The starting design is a 73-residue minibinder, and it sits on its target mainly through two helices, helix 3 and helix 4, with its C-terminal tail close by. The target is a cohesin domain-containing protein from a Saprospiraceae bacterium. Cohesin domains are best known for gripping dockerin domains in bacterial cellulosomes.

Target sequence: MRGFLFFLCLSGLLLACQNSAPASEQGAETGVTTANQPPQNPNQELRIVLGDQTVQNGQQVCVEVEVHQFQQIMSMQYTLHWDPAVLRFDEVKGMNLKDLSANNFGTNAADQGRLTFSWFDQALKSISLPDGSKIYQVCFTAVGQSGSQSPLYIDGNPVVIEISNAAGEVIGFAARRARVSIP

Starting design: MEVEEFFEAVEKSVKDEKIKEEVKKLKEKFEKEPSVQKLREIFDVVKNHISEEDKLKVMRLKLIIKQSHPELQ

Modelled complex:
């Protein structure tokens, strides 16, 4: 089935259907990233929302990292990505989480559109935050032409997605990407 | 270095001989091809078989290694 069987799908005889693209979980929200491996505790999931932004060429824009279901979180790691032809990384700021500083981010490939992240609660007590809490911002200068756009999204390359809770269990993760547009 | 401290903490904390043998096999695999995934596997093997105090110590060392050694991903 590979190929183009977009229109079949049904009964045993074939279709292709609607679901042959096995559109699993991602069909409901465009741009949602999930962890590569099954969690050890599938009943818990950290959610990150990155908000869409509009920015004029040559100006700076910052995208807030907003968390939901941030409950008893012990550690987090992942990689942020964007299109470096459209956005030039400037800095991370607005850190608002215990033990979080600029040192938690790896910037050596920022000119290639990658920012690595690793954090843990140094006291090992875990942290809980209200839904909608903003834990840091990622700031860029718009270097793309008018009419261009870049995603800002999370994946596991090269730092794999792994979130752990107070019990030391790997939990689920879902992240909604941003679109940054230069009008 | 923190990797050596991790294995020392794990080895001191485990009392069950069957778990000790499993840790030894996993340590040999780590030495052949180091990765943070293998440290996670070792932690998962021991975490329900050691004291809470030892679990926190081992967990701290694993997390420090993950943060400070991105090349082990």
């Amino acid at each position: 089935m590979r190929g183009f069987l977009f229109f079949l799908c049904l009964s045993g005889l074939l279709l292709a259907c609607q679901n042959s693209a096995p559109a699993s979980e991602q069909g409901a929200e465009t741009g949602v990233t999930t962890a590569n491996q099954p969690p050890q505790n599938p009943n818990q999931e950290l959610r990150i929302v990155l908000g869409d932004q509009t920015v004029q060429n040559g100006q700076q824009v910052c995208v807030e990292v907003e968390v939901h279901q941030f409950q008893q979180i012990m550690s987090m790691q992942y990689t942020l990505h964007w299109d470096p032809a459209v956005l030039r990384f400037d800095e991370v700021k607005g850190m608002n989480l215990k033990d979080l500083s600029a040192n938690n981010f790896g910037t050596n490939a920022a000119d290639q559109g990658r920012l690595t992240f690793s954090w843990f609660d140094q006291a090992l007590k875990s942290i809980s935050l209200p839904d909608g809490s903003k834990i840091y911002q990622v700031c860029f200068t718009a270097v793309g032409q008018s009419g261009s756009q870049s995603p800002l999204y999370i994946d596991g390359n090269p730092v794999v997605i792994e979130i752990s809770n107070a019990a030391g269990e790997v939990i689920g993760f879902a992240a909604r990407r941003a679109r940054v547009s230069i009008p | 270095m923190e990797v050596e401290e991790f294995f020392e903490a794990v080895e001191k904390s485990v009392k069950d001989e069957k778990i000790k043998e499993e840790v030894k096999k996993l340590k040999e695999k780590f030495e052949k091809e180091p990765s943070v995934q293998k440290l996670r596997e070792i932690f998962d093997v021991v975490k329900n078989h050691i004291s809470e105090e030892d679990k926190l110590k081992v967990m701290r060392l694993k997390l420090i290694i993950k943060q400070s050694h991105p090349e082990l991903q």

On helix 3 of the binder, R40 forms a salt bridge with the target's E162 and its side chain hydrogen-bonds to the backbone of G168, while D44 hydrogen-bonds to the target's Q40. On helix 4, L56, M59, R60, L63, I64 and Q67 lie against a target surface that includes M74, S75, S118, F120 and L124. The side chain of R60 also hydrogen-bonds to the backbone of Q122, and K66 pairs with E162 and hydrogen-bonds to Q77. In the tail, Q73 hydrogen-bonds to Q77 as well.

Every structure and every verdict on binding here is computed; none is measured in a laboratory.

Each mutant below is made from the running best, which at first is the starting design. Try to guess each result before reading the solution.

## Mutant 1: R40I

Problem: On helix 3, the arginine at position 40 becomes isoleucine. Does this replacement help?

Solution: The mutant scores below the running best, so the starting design stays. R40 had a salt bridge with the target's E162 and a hydrogen bond to the backbone of G168. The model gives no reliable placement for I40, so its new contacts can't be read. A likely reason for the drop is that isoleucine has no charge to offer E162.

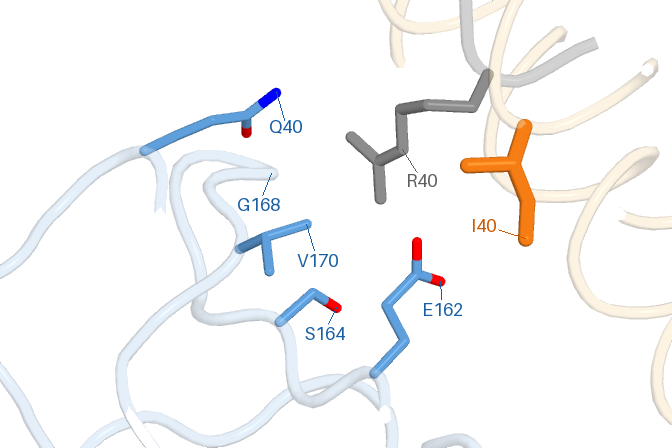
Close-up of R40I, with the old side chain in gray, the new one in orange and the target's Q40, E162, S164, G168 and V170 in blue. Each close-up shows one of several predicted models, with close polar atoms joined by dashes; the text goes by what most predictions agree on, which may be fewer bonds.

## Mutant 2: R40N/F43L

Problem: Position 40 now becomes asparagine, and nearby on helix 3 the phenylalanine at position 43 becomes leucine. What happens to the pair?

Solution: The pair is expected to hurt, and neither replacement is kept. R40 again gives up its salt bridge with E162 and its bond to G168, while F43 had only a marginal contact with G168. The new side chains can't be placed with confidence. Asparagine is polar but uncharged, which may explain part of the loss; the share due to F43L can't be separated here.

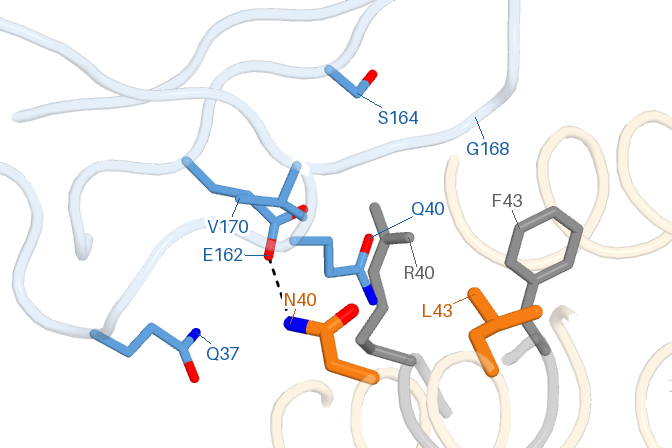
Close-up of R40N and F43L, with the target's Q37, Q40, E162, S164, G168 and V170.

## Mutant 3: E71K

Problem: In the C-terminal tail, the glutamate at position 71 becomes lysine, reversing its charge. Does the swap matter?

Solution: It makes next to no difference: the mutant scores level with the running best, which stays as it is. Neither E71 nor K71 holds a steady contact with the target. With no partner nearby, the reversed charge probably has little to act on.

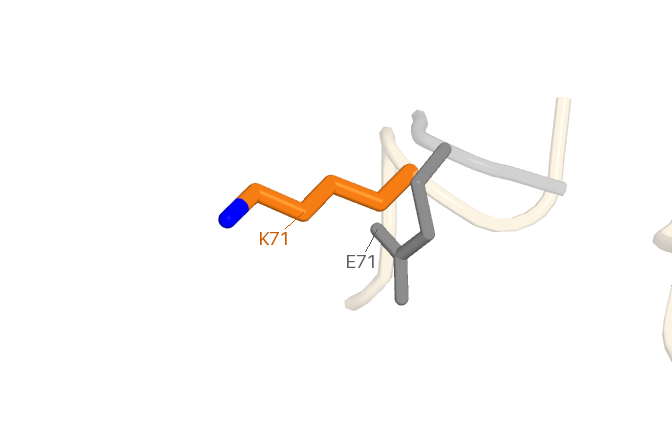
Close-up of E71K, where no target residue is close enough to be drawn.

## Mutant 4: K47Q/L63I

Problem: Lysine 47 on helix 3 becomes glutamine, and leucine 63 on helix 4 becomes isoleucine. Are such modest replacements tolerated?

Solution: The mutant is predicted to impair binding, and the starting design remains the running best. K47 only grazed the target's Q40 and G168, whereas L63 lay firmly against S75 and F120. Neither new side chain is placed reliably. Isoleucine is the same size as leucine but branches differently, so shape may matter at 63, though the loss could equally come from K47Q.

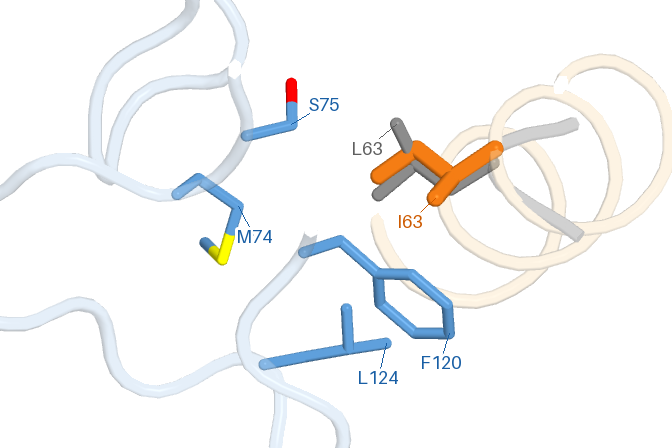
Close-up of L63I, with the target's M74, S75, F120 and L124.

## Mutant 5: R60W/L63V

Problem: On helix 4, arginine 60 becomes the large aromatic tryptophan, and leucine 63 becomes the smaller valine. Is this a good trade?

Solution: The modelled interaction gets much weaker, and both replacements are dropped. R60 had touched L124 and hydrogen-bonded to the backbone of Q122, and L63 had covered S75 and F120. No trustworthy pose emerges for either newcomer. Tryptophan's bulk and valine's shorter reach are both plausible causes, and this mutant can't tell them apart.

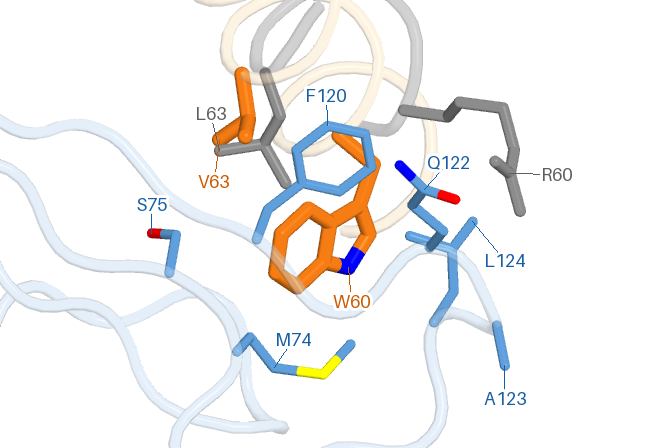
Close-up of R60W and L63V, with the target's M74, S75, F120, Q122, A123 and L124.

## Mutant 6: R60K/I64E

Problem: Arginine 60 becomes lysine, keeping its positive charge, while isoleucine 64, also on helix 4, becomes the negatively charged glutamate. Which way does the score move?

Solution: The mutant scores above the starting design and becomes the new running best, carrying both replacements forward. K60 still rests on L124 but lacks the arginine's hydrogen bond to the backbone of Q122. E64 keeps I64's contact with F120. These contacts alone don't explain the gain, and the credit can't be divided between the two replacements.

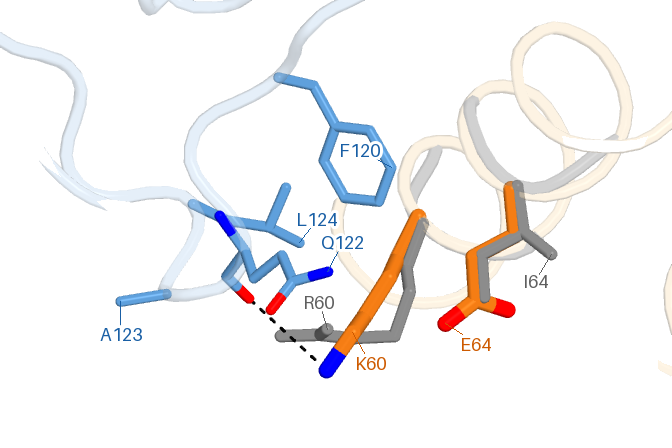
Close-up of R60K and I64E, with the target's F120, Q122, A123 and L124.

## Mutant 7: Q73F

Problem: The last residue of the tail, glutamine 73, becomes phenylalanine. Does an aromatic ring serve better here?

Solution: No, this replacement is expected to hurt, and Q73 stays. In the running best, Q73 hydrogen-bonds to the target's Q77 and touches V159. F73 still lies against both residues, but the hydrogen bond is gone, and L63 loses its contact with S75. Phenylalanine's side chain can't form a hydrogen bond like glutamine's, which may be why polar Q77 is served less well.

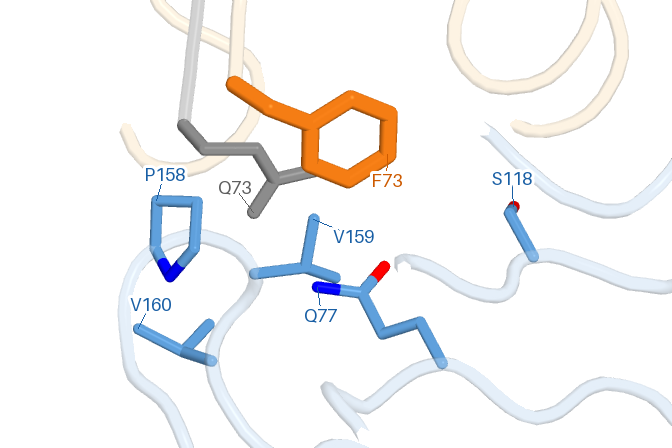
Close-up of Q73F, with the target's Q77, S118, P158, V159 and V160.

## Mutant 8: E64G/Q67Y

Problem: On helix 4, glutamate 64 is cut back to glycine, and glutamine 67 becomes tyrosine. Can the larger residue make up for the smaller?

Solution: The mutant scores far below the running best, and neither replacement is carried forward. E64 and Q67 had both rested on F120, but the model settles on no dependable position for G64 or Y67. Glycine has no side chain to cover F120 and tends to loosen helices, which may contribute. How much Y67 adds to the loss stays open.

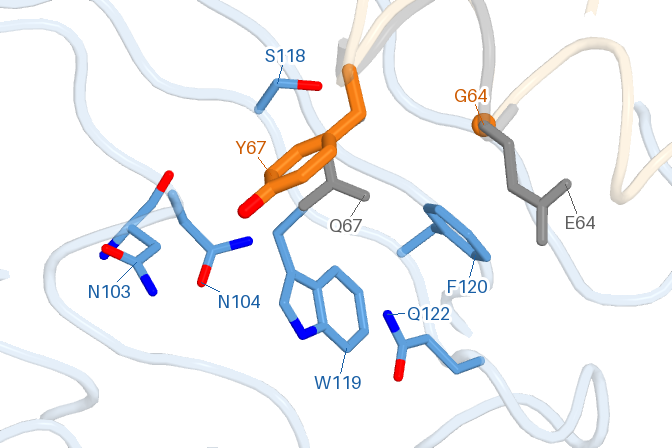
Close-up of E64G and Q67Y, laid onto the earlier design's pose, with the target's N103, N104, S118, W119, F120 and Q122.

## Mutant 9: K47P/Q73H

Problem: Lysine 47, within helix 3, becomes proline, and glutamine 73 in the tail becomes histidine. What do these two do together?

Solution: Together they are predicted to diminish binding, so the running best is unchanged. The binder adopts a different pose. There, P47 hydrogen-bonds to the target's Q40 through its own backbone, and H73 trades Q77 and V159 for N104, S118 and a hydrogen bond to the backbone of N103. Proline disrupts helices, which may be part of the trouble, but the two effects can't be split.

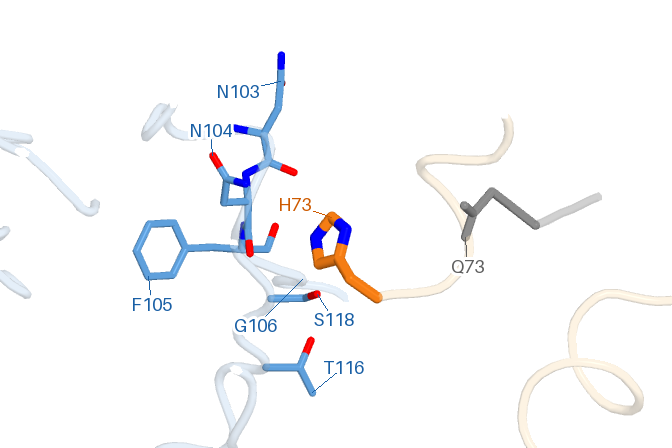
Close-up of Q73H, with the old binder laid onto the new pose and the target's N103, N104, F105, G106, T116 and S118.

## Mutant 10: K66R

Problem: On helix 4, lysine 66 becomes arginine, so the charge stays and the side chain grows. Is there anything to gain?

Solution: Yes, the replacement is predicted to improve binding, and R66 joins the running best. K66 had paired with E162; R66 lies against Q77 and V159 instead, and K62 takes over the salt bridge with E162. P70 now touches G106 and forms a backbone hydrogen bond to T116. In exchange, L56 leaves L124 and Q73 loses Q77 and V159. Perhaps the larger arginine covers more surface while E162 keeps a positive partner.

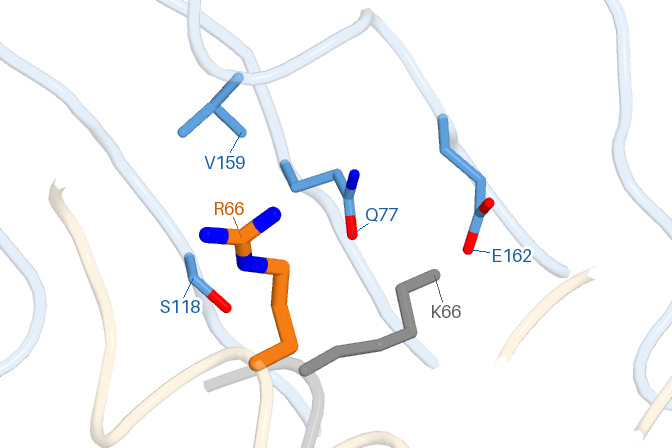
Close-up of K66R, with the target's Q77, S118, V159 and E162.

## Mutant 11: Q67Y

Problem: Tyrosine returns at position 67, this time alone. Does it do well on its own?

Solution: The mutant scores below the running best, and Q67 stays. The result comes despite added contacts: Q67 touched only F120, whereas Y67 reaches N103, N104 and F120, and E71 gains N108. More contact is evidently not enough; tyrosine's bulk may be a poor fit here.

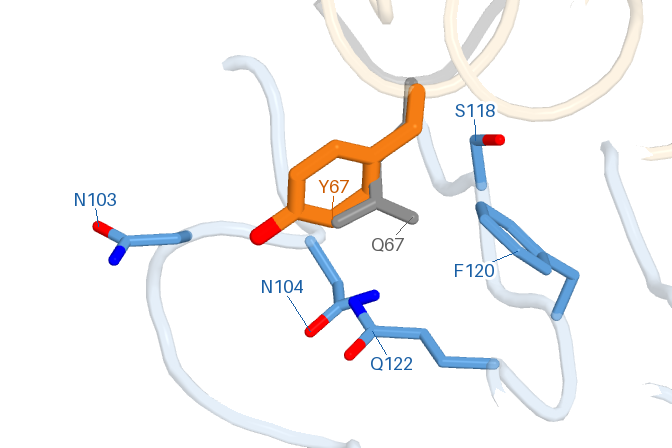
Close-up of Q67Y, with the target's N103, N104, S118, F120 and Q122.

## Mutant 12: Q67V

Problem: The same glutamine now becomes valine, which is small and nonpolar. Better or worse?

Solution: The modelled interaction gets stronger, and V67 enters the running best. V67 touches S118, W119 and F120, where Q67 had only F120. Elsewhere, Q37 gains hydrogen bonds to Q77 and E162, and R66 forms a backbone hydrogen bond to S118 while leaving V159. A compact, nonpolar side chain probably suits the aromatic F120 and W119.

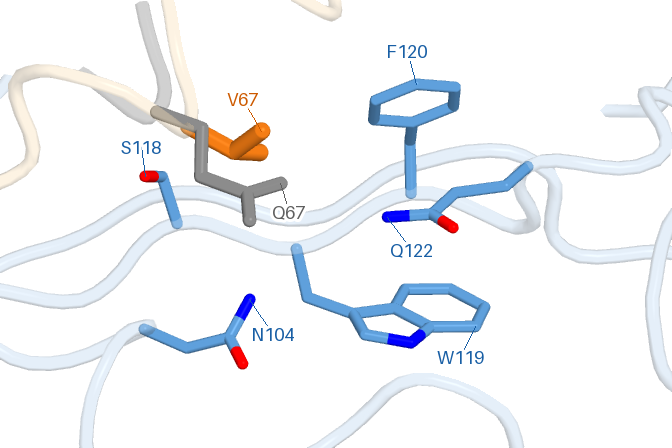
Close-up of Q67V, with the target's N104, S118, W119, F120 and Q122.

## Mutant 13: F43L

Problem: Phenylalanine 43 on helix 3 becomes leucine, now without a partner. Does so peripheral a residue matter?

Solution: It seems to matter a great deal: the mutant scores far below the running best, and F43 stays. F43 had only a slight contact with G168, and L43 has no steady one. The larger changes lie elsewhere, as Q37 loses its hydrogen bonds to Q77 and E162, and R40 loses its bond to the backbone of G168. Leucine is smaller and not aromatic, so F43 may help to position its neighbours, although the contacts don't fully account for so large a drop.

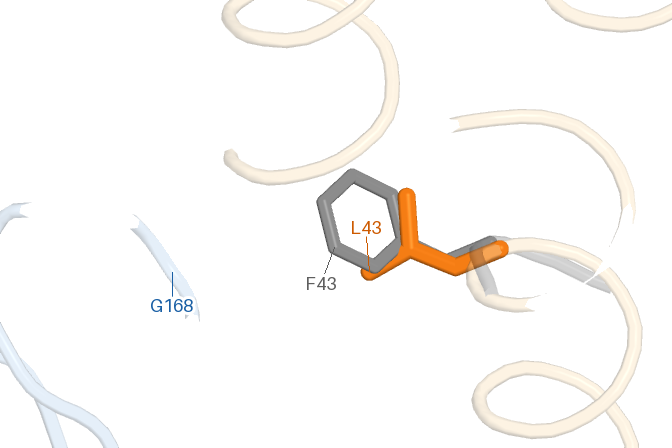
Close-up of F43L, with the target's G168.

## Mutant 14: L63F/P70A

Problem: Leucine 63 on helix 4 becomes phenylalanine, and proline 70 in the tail becomes alanine. Does the extra bulk at 63 pay off?

Solution: The pair is expected to hurt, and both replacements are dropped. F63 adds M74 and L124 to the S75 and F120 that L63 already touched. A70 keeps the backbone hydrogen bond to T116 and meets S118, but gives up N104, F105 and G106, perhaps because alanine is smaller. R40 also loses its bond to G168, and K62 its salt bridge with E162. Blame can't be assigned to one replacement.

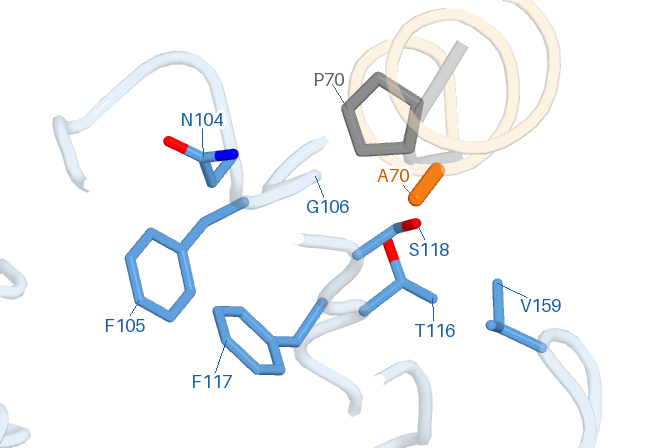
Close-up of P70A, with the target's N104, F105, G106, T116, F117, S118 and V159.

## Mutant 15: L63E

Problem: Leucine 63 becomes glutamate. Position 64 already carries one; can 63 do the same?

Solution: This replacement is predicted to impair binding, and L63 stays. E63 still touches F120 and hydrogen-bonds to S75, but it brings a negative charge close to the target's negative E162, a likely source of repulsion. The pose shifts, and Q37 loses its contacts with Q77, V160 and E162. New contacts from L56, M59 and R66 don't make up the difference.

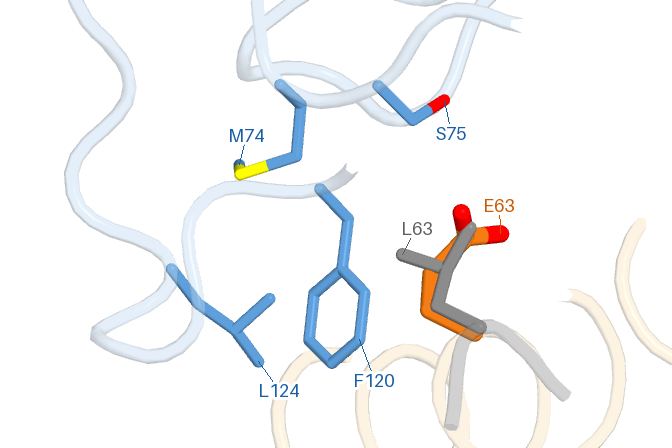
Close-up of L63E, with the target's M74, S75, F120 and L124.

## Mutant 16: E71D

Problem: In the tail, glutamate 71 becomes aspartate, which has the same charge on a shorter side chain. Is the change neutral?

Solution: No, the mutant scores below the running best, and E71 stays. Locally D71 looks richer: E71 touched only N108, while D71 also meets G106 and hydrogen-bonds to N108 and to the backbone of T107 and N108. Yet Q37 loses its hydrogen bonds to Q77 and E162, and R40 its bond to G168. Those distant losses may outweigh the local gain.

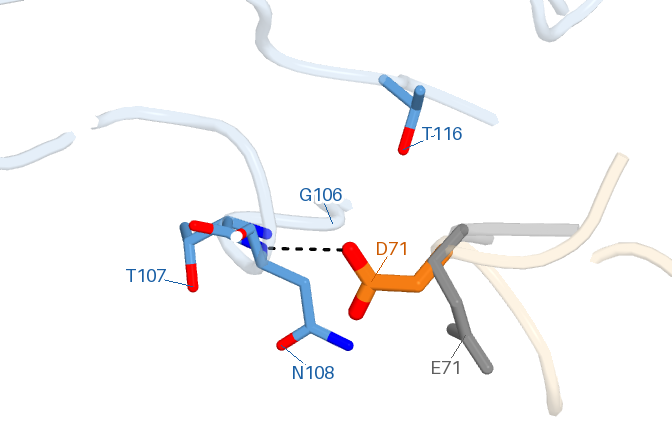
Close-up of E71D, with the target's G106, T107, N108 and T116.

## Where the design ends up

The running best set by Q67V is the overall best. It carries R60K, I64E, K66R and Q67V, and is predicted to bind far better than the starting design.

Final design: MEVEEFFEAVEKSVKDEKIKEEVKKLKEKFEKEPSVQKLREIFDVVKNHISEEDKLKVMKLKLEIRVSHPELQ

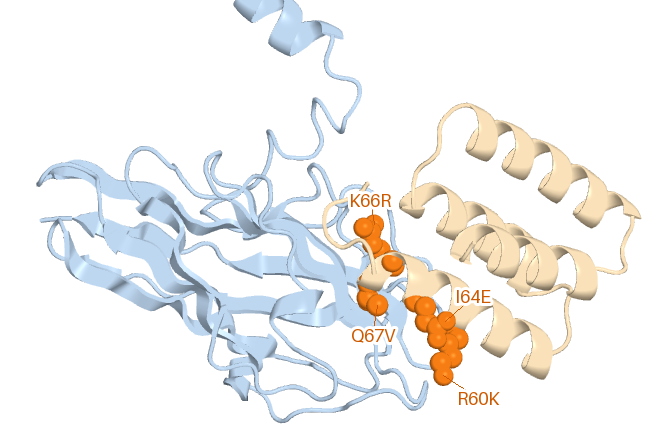
The whole final complex, with the target in pale blue, the binder in pale orange and the side chains that differ from the start as orange spheres.

## What this target wants from a binder

The predictions favor positive charge facing the target's E162. R40 supplies it from helix 3, and losing it to isoleucine scores worse; K62 supplies it from helix 4. At 66, arginine is favored over lysine.

Around F120, they favor leucine at 63. Glutamate there scores worse on its own; isoleucine, valine and phenylalanine also fail, but only alongside other replacements. At 67, small, nonpolar valine beats glutamine, and tyrosine falls short despite more contacts. Lysine at 60 and glutamate at 64 are favored as a pair, with their separate merits unknown.

At the edges, the predictions favor keeping F43, whose loss costs far more than its contacts suggest. They also favor E71 over aspartate in the later design, though lysine there was neutral in the starting one. Phenylalanine at 73 is disfavored, while the cases against changing K47 or P70 rest on paired replacements.

What to avoid, then, is negative charge near E162, bulk at 67, and judging a replacement by its local contacts alone.